# Single-residue variants of a minibinder against an HTH asnC-type domain-containing protein

The starting design was an 88-residue minibinder, modelled with its first strand paired alongside a strand of the target, an HTH asnC-type domain-containing protein.

Target sequence: MLDETDRRLLTALQKNAHLTAQELGQQLNLSSSQAGRRRQRLEADGYIRGYHARLDPVRMGLNVQGFVQVHLGTHGPEHSASFARLMATRPEIVSVWTMTGDADYLLRVYCDDLPSLNRLIHDVLLPHQAVSRVHSQIVMDQLKQDGPLPT

Starting binder sequence: GLHVGPGEELITEYEPAPKEFEAEITIRNPPEQQALADEAVGLVTNDPKNRILEQQEIPHADGTTTYRVRYTTRGTAQVPRYYVRPKQ

Modelled complex:
């Protein structure tokens, strides 16, 4: 169960994961050891899932961000599992959600350029036996990055 | 459907077959990025495997334009075939 101090610690870490136990203690009015124990517990209990670098896609040469909606024409556990495996093999596909609306899946993709996105759709996604229809949208501008979760 | 009896196993094999698929691309861009829209649309409209169902240009008050192309494309899908054989 999270208390108020745990929530403040999580907020601080989402803004700067490099904070030391001493710095967290100063911000939260805790000793370094108290802050360190709280952080370790929140990691062990799974509230903190990990720490990862966030890259700039454009500097990495990933100039196209897209959202791809996929509709399956053939449903069933075997077909869904086969499609999930295909999606897992593609590094261009960075996020996948099952959807409650018209599309079965929503994919967030990063590709080098438009021809690469086109090949992902036409040579990888559309040929899969379960897929019936794909709708892609190109991101014009991302106005807000993935922000911290509210605590 | 196939019946699998004692001493038999169901085999699924995949083979390529011609298939037509539906697809749609939507891109919205400002006029200074017209080359991006031209490329995105051209990749679809210039491909002889594609048959255009609908193509729209929708200008917006902020100076951007939405390009939408709905089409079918011809390709090769892996299609399952089922048969029964004796177990080894």
């Amino acid at each position: 169960m999270l208390d108020e101090t745990d929530r403040r610690l999580l907020t601080a870490l989402q803004k700067n994961a490099h904070l030391t136990a001493q710095e967290l203690g100063q911000q939260l009015n805790l000793s370094s050891s108290q802050a360190g124990r709280r952080r370790q517990r929140l990691e062990a209990d799974g509230y903190i899932r990990g720490y990862h670098a966030r890259l700039d896609p454009v500097r990495m040469g990933l100039n196209v961000q897209g959202f791809v909606q996929v509709h399956l024409g053939t449903h069933g556990p075997e077909h869904s599992a086969s499609f999930a495996r295909l999606m897992a093999t593609r590094p261009e596909i960075v996020s996948v959600w099952t959807m409650t609306g018209d599309a079965d899946y929503l994919l967030r993709v990063y590709c080098d350029d438009l021809p690469s996105l086109n090949r992902l759709i036409h040579d990888v996604l559309l040929p899969h036996q379960a897929v019936s229809r794909v709708h892609s949208q190109i991101v014009m501008d991302q106005l807000k990055q993935d922000g911290p979760l509210p605590t | 459907g196939l019946h699998v009896g004692p001493g038999e196993e169901l085999i699924t094999e995949y083979e390529p077959a011609p298939k037509e698929f539906e697809a749609e691309i939507t891109i919205r861009n400002p006029p200074e990025q017209q080359a991006l829209a031209d490329e995105a649309v051209g990749l679809v409209t210039n491909d002889p495997k594609n048959r255009i169902l609908e193509q729209q240009e929708i200008p917006h008050a902020d100076g951007t334009t939405t390009y939408r192309v709905r089409y079918t494309t011809r390709g090769t899908a892996q299609v399952p075939r089922y048969y029964v054989r004796p177990k080894q």

Binder residues E22, E24 and T26 formed backbone hydrogen bonds along target V134, S136 and I138. On the binder's first helix, L36, E39, A40 and L43 gathered around target L114, while Y71 and T73 of its third strand met target H122. All structures were predicted, and every outcome was calculated from their interfaces rather than measured. Each mutant was compared with the template, meaning the best design at that point.

## E22D

E22D was predicted to be harmless but brought no gain, so the template was kept. In the binder's first strand, aspartate preserved glutamate's contact with target R133 and backbone hydrogen bonding to V134, and added backbone bonding to S132. Such pairing uses main-chain atoms, which probably explained the tolerance for a shorter side chain.

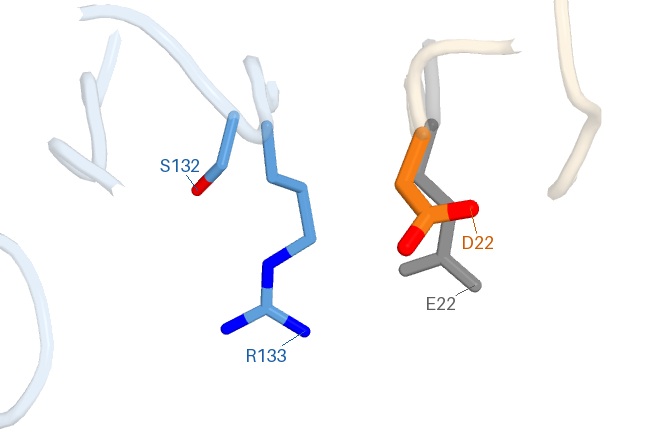
Binder change E22D, with the old side chain in gray, the new one in orange, and target S132 and R133 in blue. Only one of the repeated predictions is pictured each time, with dashes for its possible hydrogen bonds; some don't hold up in repeat predictions, and the text doesn't count them.

## Y71P

The Y71P mutant was computed to be unfavorable and was dropped. The third-strand tyrosine had rested against target H122 and hydrogen-bonded to it, whereas the proline mutant could not be placed reliably. Proline lacks both the aromatic ring and the hydroxyl, and it may also have distorted the strand.

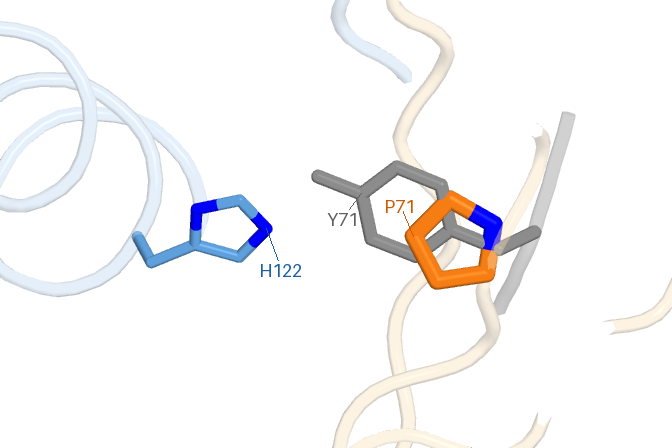
Binder change Y71P beside target H122.

## L43A

L43A was expected to reduce affinity and was not kept. Leucine had reached from the binder's first helix to L114 and P115 on a target helix. With alanine, the prediction gave no dependable binding arrangement, suggesting that a methyl group was too small to cover this nonpolar patch.

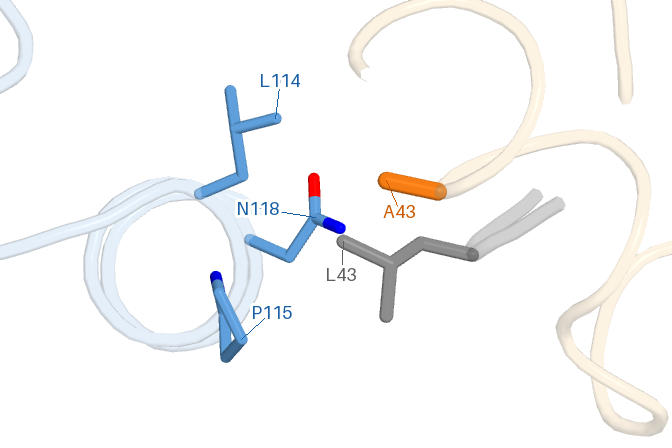
Binder change L43A with target L114, P115 and N118.

## L36R

L36R was predicted to be helpful, and this mutant became the template. The helix residue exchanged leucine's contact with target L114 for a hydrogen bond to the backbone of target V139. In addition, binder I25 gained contact with target I138, and binder R28 with target M140. Arginine's length and hydrogen-bond donors may have let it secure this end of the paired strands.

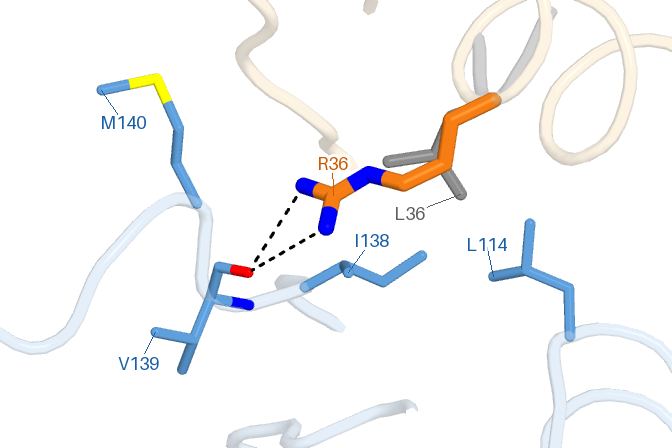
Binder change L36R with target L114, I138, V139 and M140.

## R28N

Introducing R28N was computed to be unfavorable, so arginine stayed. It had lain against target M140 from the binder's first strand, but the shorter asparagine only grazed that residue. Although binder I27 and Q33 picked up contacts with M140, target I138 lost its contact with binder I27 and its backbone bonding to T26. Binder L43 also parted from target N118. The long side chain may therefore have helped keep the wider interface aligned.

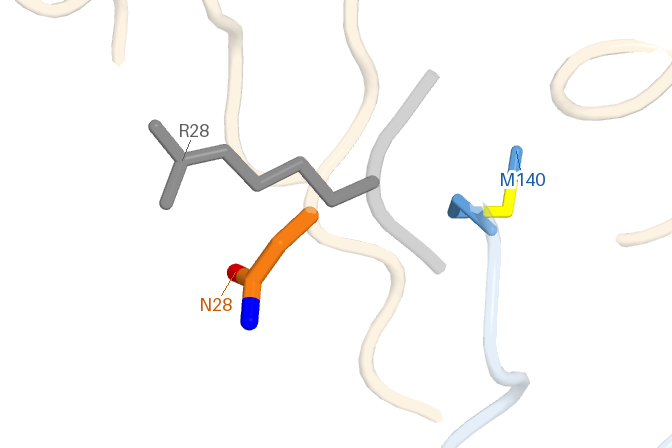
Binder change R28N beside target M140.

## I25L

Predicted affinity was essentially unchanged by I25L, and the template retained isoleucine. Both isomers contacted target I138 from the first strand, so this hydrophobic contact seemed to accept either branching pattern.

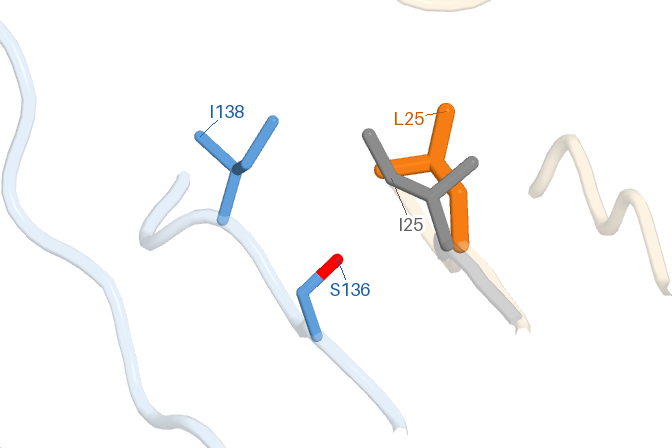
Binder change I25L with target S136 and I138.

## A23T

A23T was predicted to be very harmful and was rejected. Alanine in the first strand had only brushed target L126 and V134, whereas threonine pressed against L126 and hydrogen-bonded to the V134 backbone. Binder Q33 gained contact with target M140, and binder R36 bonded to the backbone of target N63. However, binder E22 lost both its contact with target R133 and its backbone pairing with V134, and binder R28 left M140. The larger, branched side chain probably made its contacts at the expense of the neighbouring strand pairing.

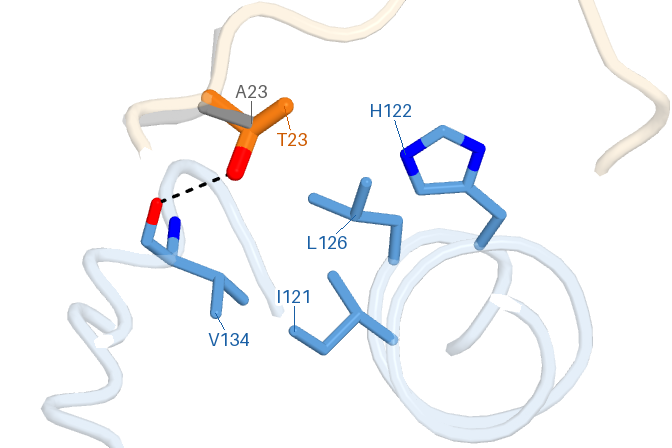
Binder change A23T with target I121, H122, L126 and V134.

## N29V

The change N29V was expected to enhance affinity and joined L36R in the template. At the end of the binder's first strand, asparagine and valine alike made only marginal contact with target M140, while the mutant gained a hydrogen bond from binder R36 to the backbone of target N63. The benefit may have been indirect, since compact, β-branched valine suits a strand conformation.

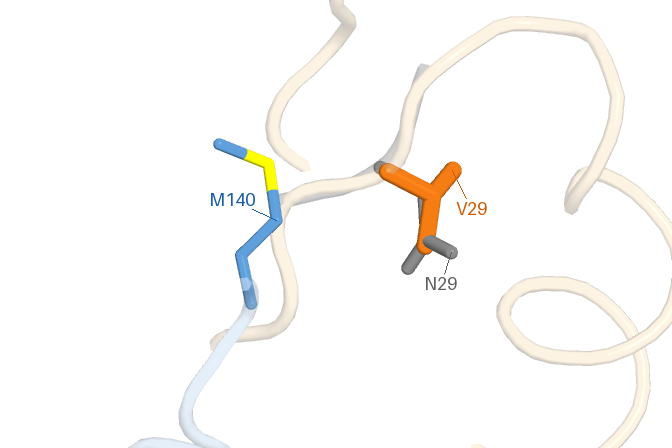
Binder change N29V near target M140.

## I27M

I27M was computed to be unfavorable and was set aside. Both side chains met target I138 from the first strand, so the contacts did not explain the difference. Flexible methionine may have fitted less snugly than the more rigid isoleucine.

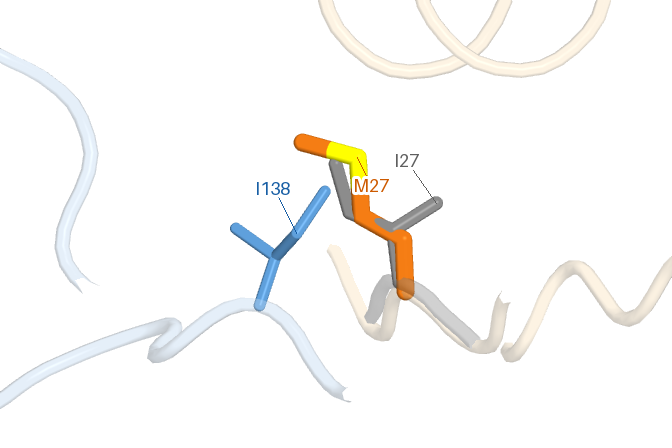
Binder change I27M beside target I138.

## A40L

With A40L, affinity was expected to fall, and alanine was retained. Leucine kept this helix position's contact with target L114 and also reached target I138. Meanwhile, binder I25 shifted from I138 to target S136, suggesting that the added bulk crowded a neighbour out of place.

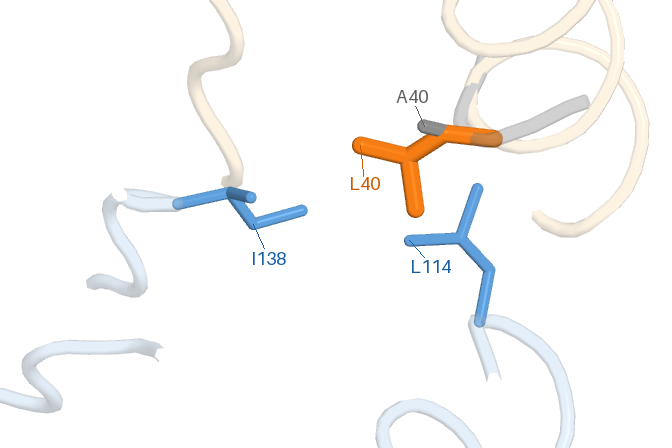
Binder change A40L with target L114 and I138.

## E22Q

E22Q was predicted to be neutral, leaving the template as it was. Glutamine maintained the contact with target R133 and the backbone pairing with V134, and also paired with S132. A negative charge here thus appeared dispensable, despite the nearby arginine.

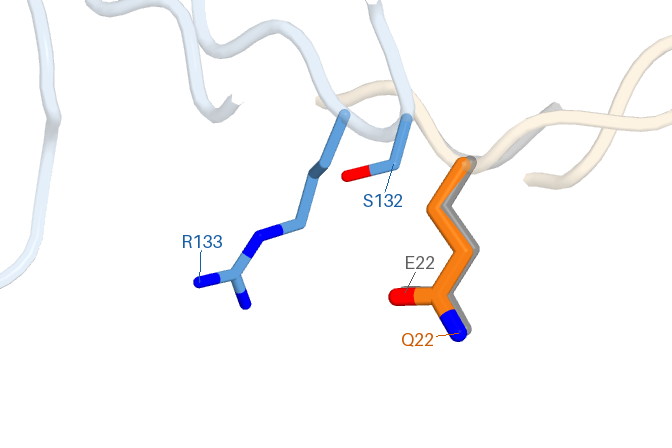
Binder change E22Q with target S132 and R133.

## Y14M

The computed effect of Y14M was negligible, and it was not adopted. Tyrosine in the first strand had just skimmed Q129 in a target loop, and methionine made no consistent contact with the target. This peripheral position seemed to contribute little.

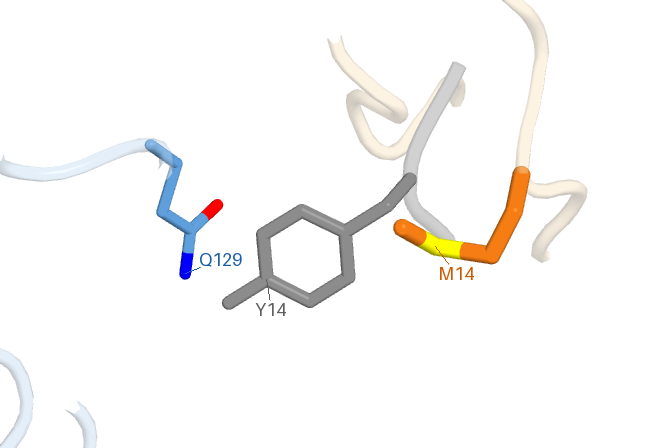
Binder change Y14M near target Q129.

## F21A

F21A was computed to be favorable and was carried forward with L36R and N29V. Phenylalanine in the first strand had leaned on target L126, whereas alanine made only light contact with L126, V131 and S132. Binder K19 now hydrogen-bonded to the target backbone at L126 and H128. Removing the ring may have let the lysine approach this loop, more than repaying the lost hydrophobic contact.

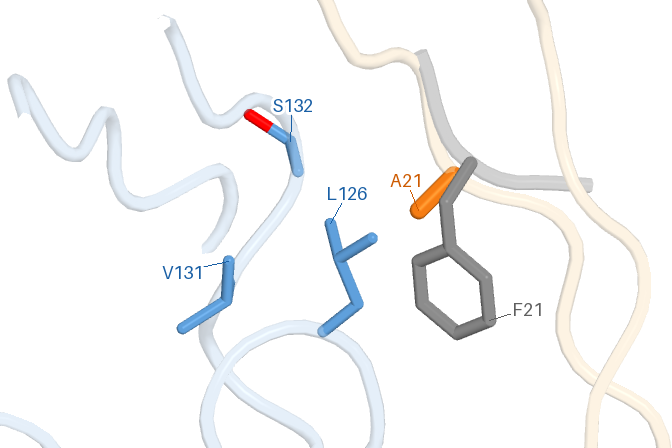
Binder change F21A with target L126, V131 and S132.

## V29F

V29F was predicted to be harmful, so valine remained. Despite its size, phenylalanine engaged target M140 as faintly as valine had. Binder A23 gained contact with target L126, but binder I25 lost target I138. The ring may have shifted how the strand sat without adding a useful contact of its own.

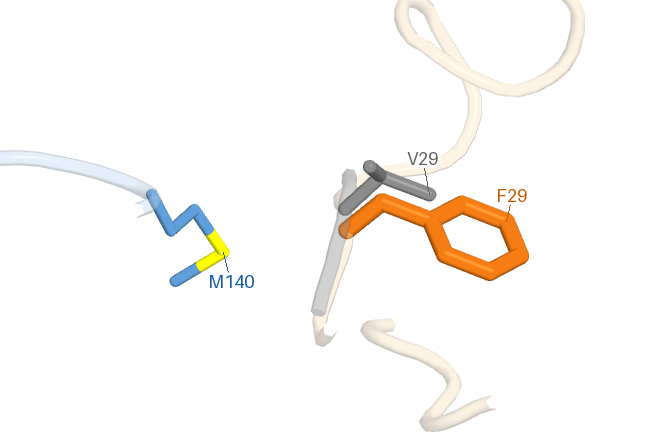
Binder change V29F near target M140.

## E22S

E22S was expected to leave affinity about the same and was not taken up. Serine reproduced glutamate's backbone bonds to target S132 and V134 and its contact with R133. As with aspartate and glutamine, the result pointed to a position that worked mainly through its backbone.

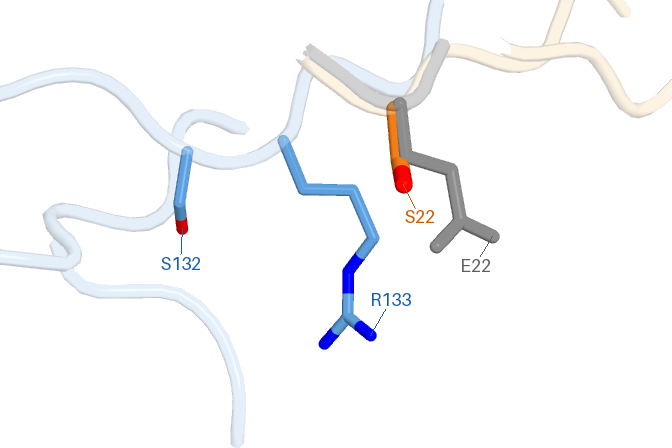
Binder change E22S with target S132 and R133.

## A23T with N29V and F21A present

On the updated template, A23T was computed to be unfavorable, though less severely than before, and was discarded. Threonine turned alanine's glancing contacts with target L126 and V134 into close ones and hydrogen-bonded to the V134 backbone, while binder E22 lost its backbone pairing with target S132. On both templates, then, threonine appeared to disturb the pairing next door.

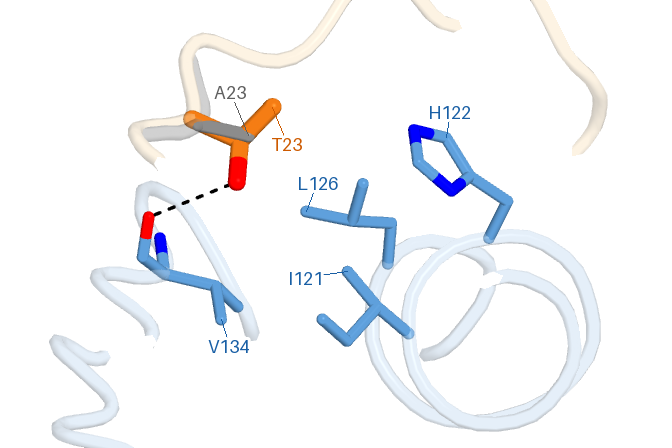
Binder change A23T on the updated template, with target I121, H122, L126 and V134.

## The design carrying F21A, N29V and L36R

The best design overall combined F21A, N29V and L36R. It was computed to be far more favorable than the starting design, and its interface was predicted with confidence.

Final binder sequence: GLHVGPGEELITEYEPAPKEAEAEITIRVPPEQQARADEAVGLVTNDPKNRILEQQEIPHADGTTTYRVRYTTRGTAQVPRYYVRPKQ

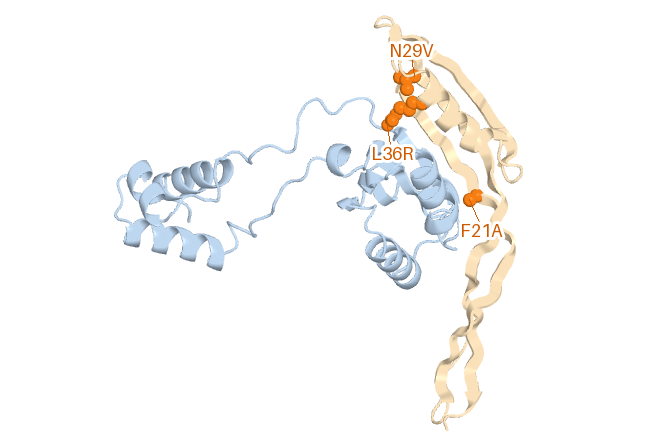
The final complex, with the target in pale blue, the binder in pale orange and the side chains changed by F21A, N29V and L36R as orange spheres.

## What the predictions favored

The predictions favored a binder strand paired with target S132 through I138 by the backbones of binder positions 22, 24 and 26. Position 22 accepted every polar side chain tried. In the final model, binder E24 also formed a salt bridge with target R133 and binder T26 hydrogen-bonded to target H135, though neither was varied. Long, basic side chains flanked this pairing: binder K19 bonded to the target backbone at L126, H128 and V131, and binder R36 did so at N63.

Around the pairing, the preferred binder residues were isoleucine or leucine at 25 and isoleucine at 27 against target I138, arginine at 28 against target M140, leucine at 43 over target L114 and P115, and tyrosine at 71 against target H122. Compact side chains fared best elsewhere, with alanine at 21, 23 and 40 and valine at 29. The predictions argued against proline at 71, shortening at 28 or 43, and extra bulk at 21, 23, 29 or 40, even where the larger residue touched more of the target.